User: The site I'm looking at features an arginine in a target loop, able to offer both a positive charge and a long stem to lean against. The target is a thioredoxin family protein from Lewinellaceae.

Target sequence: MGLGLMGYDNWEEALTCAEKLEKPVFLMFTNRNRSEQSFERFIYPNKNVQQYLTGHFIPLLLFTDDKEDGEKNRKIENGRFLKNTQPFYILLDKNGQPLTGPWEYTRNPAIFLEKFKLGMHILEDSDARR

Starting minibinder: MTAEEFIDEVADEIEELAARGMSEEEAQEFLARSLAAAGSLEEQLEAAEDLLLRLLDRGFGSGDPEEFRIFQKALSAVDRYINRLEEEVDEEAR

Computed backbone of the complex, before any changes:
Amino acid sequence: MGLGLMGYDNWEEALTCAEKLEKPVFLMFTNRNRSEQSFERFIYPNKNVQQYLTGHFIPLLLFTDDKEDGEKNRKIENGRFLKNTQPFYILLDKNGQPLTGPWEYTRNPAIFLEKFKLGMHILEDSDARR
Amino acid sequence: MTAEEFIDEVADEIEELAARGMSEEEAQEFLARSLAAAGSLEEQLEAAEDLLLRLLDRGFGSGDPEEFRIFQKALSAVDRYINRLEEEVDEEAR
């Protein structure tokens, strides 16, 4: 059983979708082992997390241990974010630019919710200034 | 005492410690002493994960900001202790 969260596994496809739908992106670099299992067990069951991820963000799930895409995904993480740790989470706007600072491993859904709320607030402020 | 009753008692105590403002070191010491009763390192890790899930079940219904802060402190302490146990289990497996 993989993640209950469905998302893109390709950067360019996710960002094309995000631009078309005018939605921000939830980006996760993860592994199919302990990192994915922890997210599924402790984070995703939170109903508010689910509501944000199904209603407000385009999920982009990049597995750094993937047999075919792992090296590509690791290069994206290091090249764009200067990191090689998993899990690594960040919110991006529809153009692929960071909305918030990143965060890393936690079993506490409140940290995700705080980041989601901050990201939505930043977007609302940007819209209001136009 | 059942496993559920044990986990509930530890959850009550770590929340009480968080409410009293105990240091991180005191919280980690309490968790080490309490969870040792579960047995092996792997059994302690499983109990710690069950404890975290129990706290999550309790805590996201409160509207009181101070109660939420206390809950978050307890959760954070357990989360850090799980990380320590995982490191110890990984070391033992090698």
């Amino acid at each position: 059983m993989g993640l209950g969260l469905m998302g893109y596994d390709n950067w360019e496809e996710a960002l094309t979708c995000a631009e078309k739908l005018e939605k921000p992106v939830f980006l996760m670099f993860t592994n199919r082992n302990r990192s994915e299992q922890s997210f599924e067990r402790f984070i995703y069951p939170n109903k508010n997390v689910q509501q944000y991820l199904t209603g407000h963000f385009i999920p982009l799930l990049l597995f750094t241990d993937d047999k075919e895409d792992g090296e590509k995904n690791r290069k994206i993480e290091n090249g764009r974010f200067l990191k090689n740790t998993q899990p690594f989470y960040i919110l991006l706007d529809k153009n692929g630019q960071p909305l918030t600072g990143p965060w890393e491993y936690t079993r506490n859904p409140a940290i995700f919710l705080e980041k989601f709320k901050l990201g939505m607030h930043i977007l609302e402020d940007s819209d209001a200034r136009r | 005492m059942t496993a559920e009753e044990f986990i509930d008692e530890v959850a009550d105590e770590i929340e009480e410690l968080a409410a009293r403002g105990m240091s991180e070191e005191e919280a980690q010491e309490f968790l080490a002493r309490s969870l040792a009763a579960a047995g092996s390192l792997e059994e302690q890790l499983e109990a710690a994960e069950d404890l975290l899930l129990r706290l999550l079940d309790r805590g996201f219904g409160s509207g009181d900001p101070e109660e939420f802060r206390i809950f978050q402190k307890a959760l954070s302490a357990v989360d850090r202790y799980i990380n320590r146990l995982e490191e110890e289990v990984d070391e033992e497996a090698r």

How do they meet?

Reply: That arginine is target R107, which meets the binder's helix 4. Binder helix 3 lies across target R41 and F42, and the loop after it reaches target P109 and A110. The structures here are modeled, so every effect on binding is a prediction, not a measurement.

User: The starting design is our template. In its helix 3, E49 forms a salt bridge with target R41 and touches F42, while L56 rests on F42 and P109. F68 in helix 4 grazes target A110. Would you expect E49Q+L56F+F68E to help engagement?

Reply: Yes, it should help, and this mutant becomes the template. Q49 hydrogen-bonds to R41 and still touches F42, F56 spreads over target R107, N108 and P109, and E68 makes no lasting contact. Binder Q72 and L75 lose N108, and F60 loses P109. No single change can take the credit.

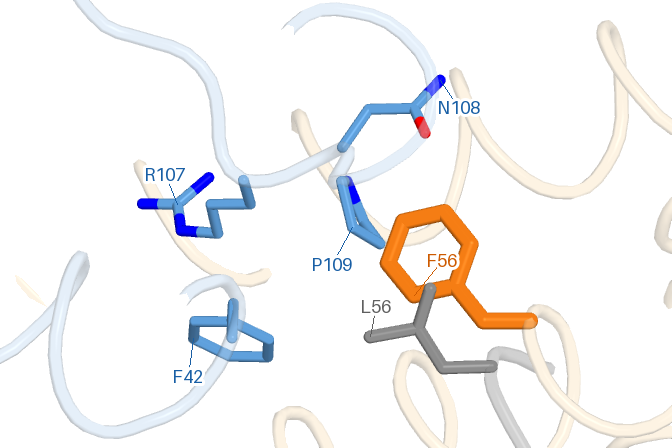
L56F beside target F42, R107, N108 and P109, with the old side chain gray, the new one orange and target residues blue. The close-ups each come from a single predicted structure, whose polar contacts are dashed; the discussion ignores those that don't recur across predictions.

User: Binder loop residue F60 touches target A110. In helix 4, N83 hydrogen-bonds to target R107 and V89 brushes R34. Does F60Y+N83D+V89I outperform the template?

Reply: No, it is predicted to underperform. D83 forms a salt bridge with R107, but neither Y60 nor I89 holds a contact. Losing the loop's grip may contribute.

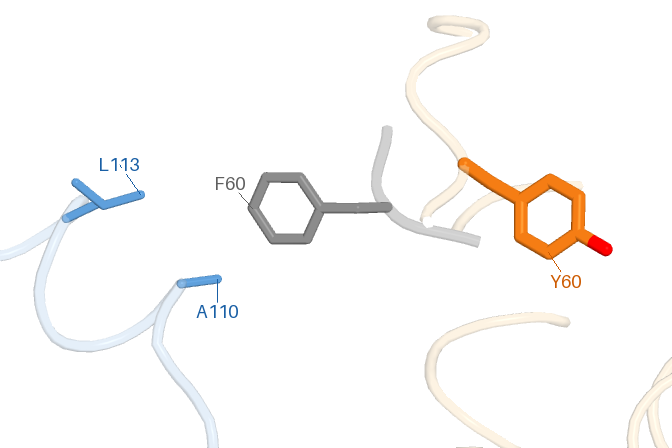
F60Y near target A110 and L113.

User: L75 in helix 4 now has no regular partner on the target. Should I prioritize L75F?

Reply: Yes, predicted binding rises, making this the template. F75 lies against target N108, while binder F56 lets go of R107 and N108. The larger ring probably spans a gap that leucine leaves open.

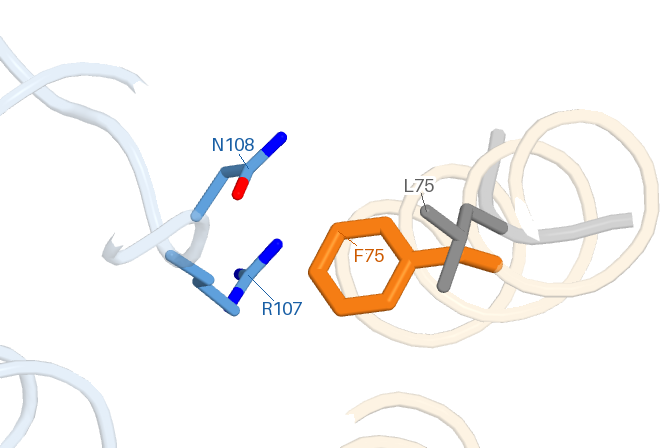
L75F beside target R107 and N108.

User: In helix 3, D50 pairs with target R41 and L53 rests on F42. In helix 4, E86 forms salt bridges with target R34 and R107. Would D50Q+L53E+E86K help or hurt?

Reply: Hurt, badly, in the prediction, with no reliable binding pose. Removing acids that face arginines, putting a charge against F42 and adding a repelling lysine are all plausible causes.

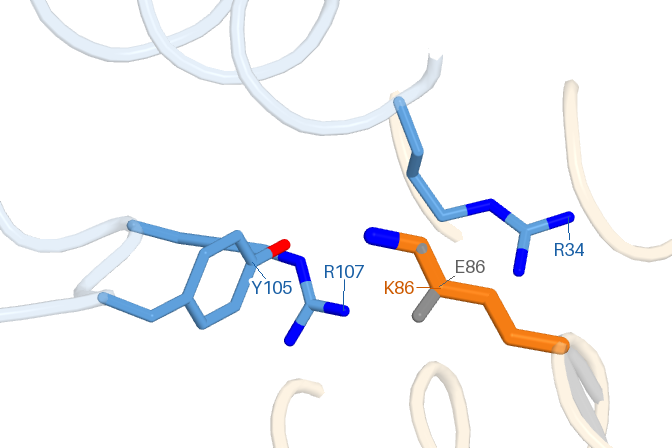
E86K, laid onto the template's pose, near target R34, Y105 and R107.

User: I82 in helix 4 leans on target R107. Would you expect I82V to help?

Reply: No, it should hinder engagement. V82 still touches R107, but with one carbon fewer it probably covers the arginine's stem less well.

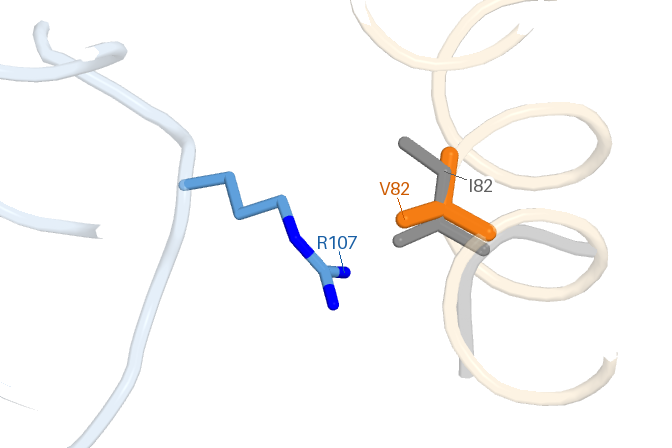
I82V beside target R107.

User: Binder D50 pairs with target R41, F60 touches A110 and L113, and N83 hydrogen-bonds to R107. Is it correct that D50W+F60Y+N83W beats the template?

Reply: No, it underperforms in the models. W50 only skims R41, Y60 keeps the old contacts, and W83 shifts to target Y105. The added bulk apparently fails to repay the lost polar bonds to the arginines.

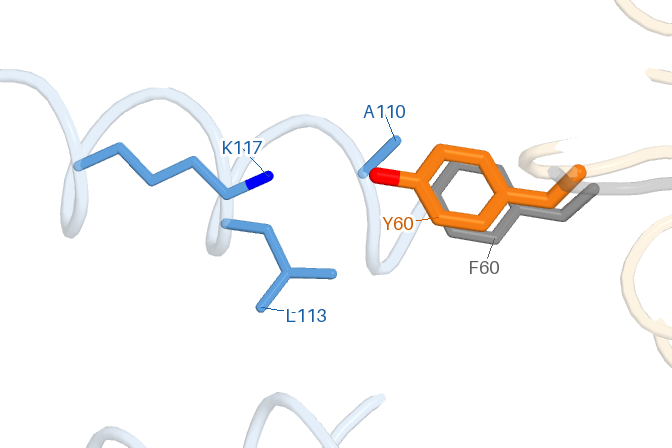
F60Y near target A110, L113 and K117.

User: Should I prioritize D50T+L53Q+F60W? The old residues meet target R41, F42, and the A110 and L113 patch, respectively.

Reply: No, predicted binding falls steeply, and no convincing pose emerges. This again removes D50's charge and makes position 53 polar, which suggests that helix 3 needs one or both as they were, though W60 could also interfere.

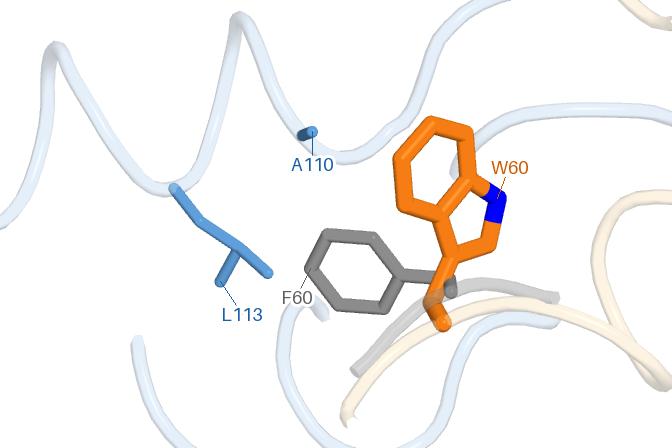
F60W, laid onto the template's pose, near target A110 and L113.

User: E92, near the end of helix 4, has no stable contact with the target. Would E92A help or hurt?

Reply: Help, by prediction, so it joins the template. A92 doesn't engage the target either. Alanine favors helices, but the contacts don't explain the gain.

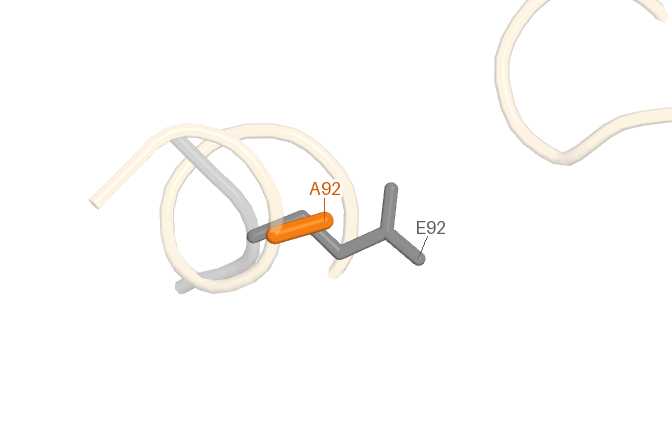
E92A, with no target residue close enough to draw.

User: Binder N83 hydrogen-bonds to target R107. Would you expect N83D alone to help?

Reply: No, modeled engagement seems unaffected, so N83 stays. D83 makes a salt bridge instead. With binder D79 and E86 already there, another acid may add little.

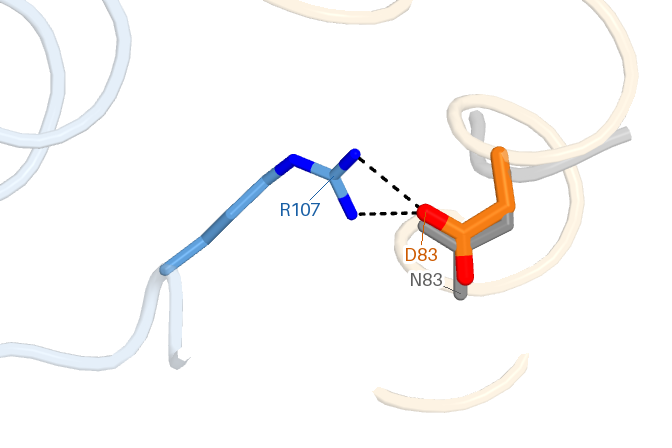
N83D beside target R107.

User: Binder F60 touches target A110 and L113, and V89 has no consistent partner. Does F60Y+V89I outperform the template?

Reply: No, predicted performance is on par, and the template stands. Y60 keeps both contacts, I89 finds none, and binder E86 loses its salt bridge to target R34. These changes and N83D are tolerated separately here, so their earlier joint loss may reflect the combination or the older template.

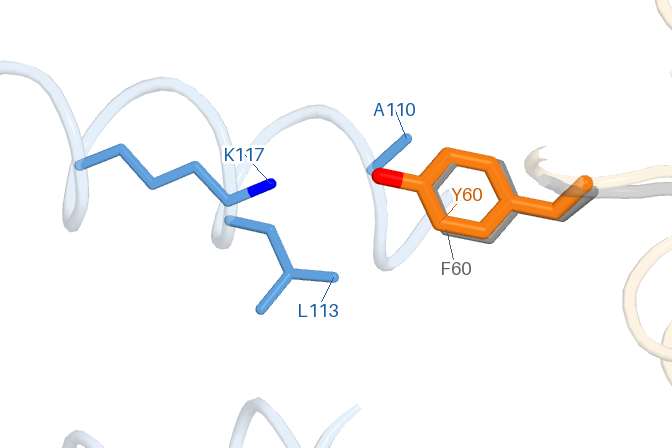
F60Y alongside target A110, L113 and K117.

User: Should I prioritize F60M, replacing that same ring on target A110 and L113?

Reply: No, computed binding falls. M60 leaves the patch and only brushes target N46. Flexible methionine probably settles less readily on this nonpolar surface.

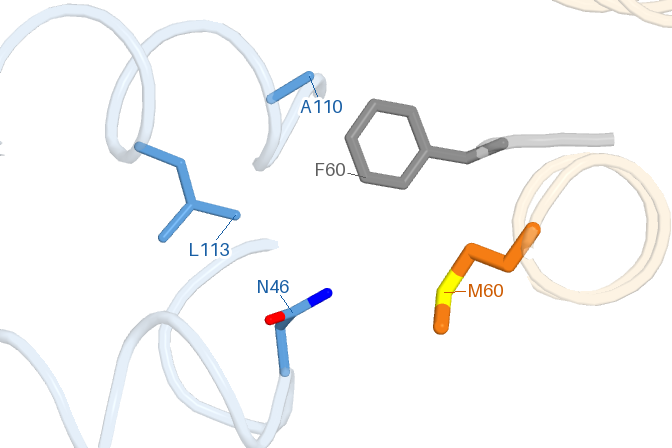
F60M near target N46, A110 and L113.

User: Binder E86 lies against target R34 and forms salt bridges with both it and R107. Would E86D help or hurt?

Reply: It is predicted to hurt. D86 keeps R107 but loses R34. The charge is the same, so shorter reach is the likely cost.

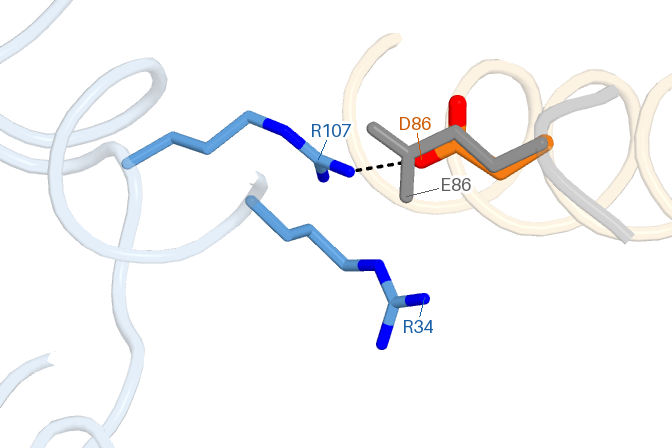
E86D near target R34 and R107.

User: E46 in helix 3 pairs with target R41, F75 rests on N108, and E86 spans R34 and R107. Would you expect E46M+F75L+E86A to help?

Reply: No, it should severely hinder engagement, and the model can't place the binder with confidence. The mutant strips acids from both arginine contact areas and undoes the favorable L75F, so the blame can't be apportioned.

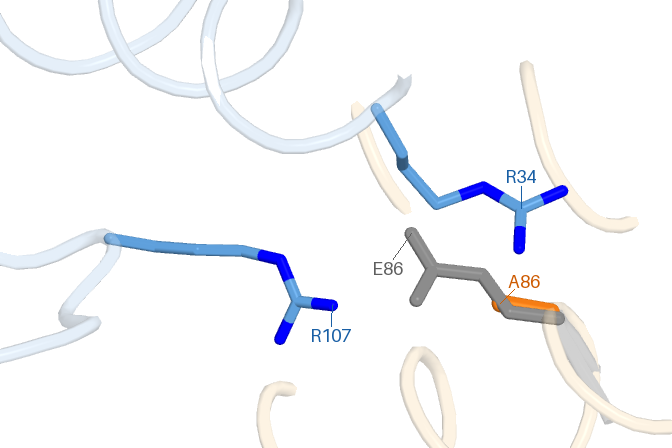
E86A, laid onto the template's pose, near target R34 and R107.

User: Does E86Y, replacing that link to target R34 and R107, outperform the template?

Reply: No, it is predicted to do far worse. Y86 lies against R34 but forms no salt bridge, and binder Q49 loses its hydrogen bond to target R41. Alongside E86D, this suggests that charge matters here even more than reach.

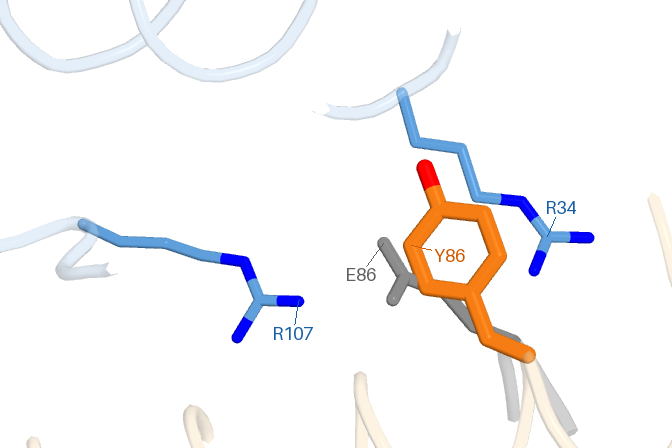
E86Y near target R34 and R107.

User: R58 in helix 3 has no persistent target contact, and N83 hydrogen-bonds to target R107. Should I prioritize R58Q+N83D?

Reply: No, predicted binding drops. D83 again pairs with R107, and Q58 has no target partner. Since N83D alone is neutral, suspicion falls on R58Q or the combination, though the contacts show no cause.

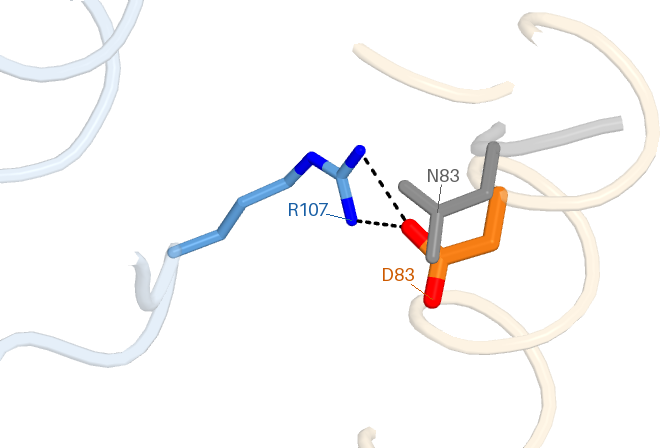
N83D next to target R107.

User: Binder Q49 hydrogen-bonds to target R41 and nestles against R41 and F42. Would Q49D help or hurt?

Reply: Hurt greatly, according to the model, which finds no dependable pose. An acid might seem suited to R41, but the starting glutamate and the glutamine are both longer. Aspartate probably falls short and leaves a charge beside F42's ring.

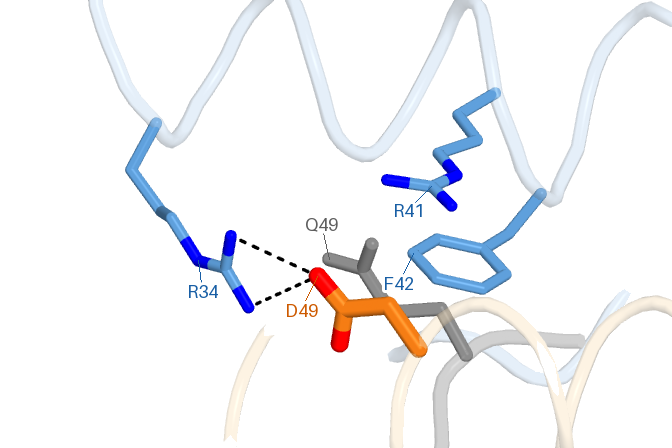
Q49D near target R34, R41 and F42.

User: Binder F56 touches target P109, and F60 touches A110 and L113. Would you expect F56A+F60I to help?

Reply: Yes, it should, and both changes enter the template. A56 keeps P109, while I60 meets target N48, P109 and A110. Binder L53 regains R41, Q72 regains N108 and F75 adds R107. Meanwhile, binder D79 loses its backbone hydrogen bond to R107, and E86 and D90 lose contacts with R34. Smaller side chains may let the binder reseat, but neither change is tested alone.

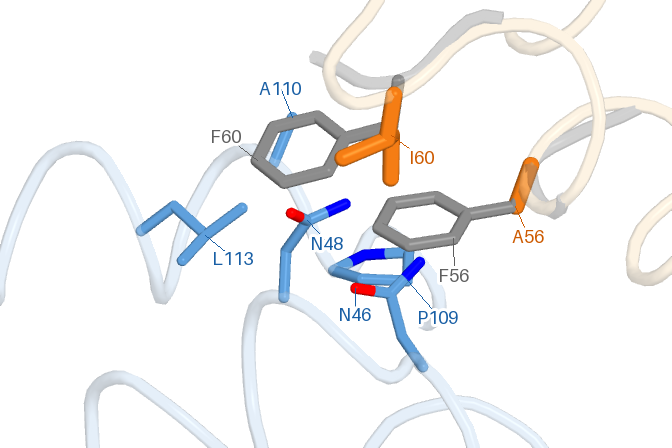
F56A+F60I near target N46, N48, P109, A110 and L113, with the old binder laid onto the new pose.

User: Which design comes out best overall?

Reply: That last mutant, which carries E49Q+L56A+F60I+F68E+L75F+E92A relative to the start. It is predicted to bind far better than the starting design, with a confidently modeled interface.

Final sequence: MTAEEFIDEVADEIEELAARGMSEEEAQEFLARSLAAAGSLEEQLEAAQDLLLRLADRGIGSGDPEEERIFQKAFSAVDRYINRLEEEVDEAAR

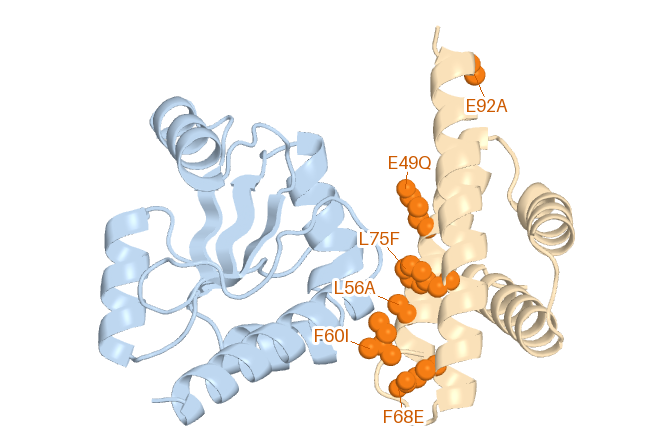
The final complex, with the target pale blue, the binder pale orange and side chains that differ from the start as orange spheres.

User: So what does this target want from a binder?

Reply: The predictions favor surrounding its arginines with both polar and nonpolar partners. At target R107, that means acids at binder 79 and 86, preferably glutamate at 86, asparagine or aspartate at 83, and L52 and I82 against the side chain. At target R41 and F42, the favored arrangement is acidic E46 and D50, a long polar Q49, and nonpolar L52 and L53, although 46, 50 and 53 change only in combinations and 52 and 79 never vary.

Across target R107 to A110, the models favor phenylalanine at binder 75, a hydrogen bond from Q72, and the compact pairing of A56 with I60. They argue against shortening 49, 82 or 86, removing the charge at 86, putting methionine at 60, or replacing D50 while making 53 polar.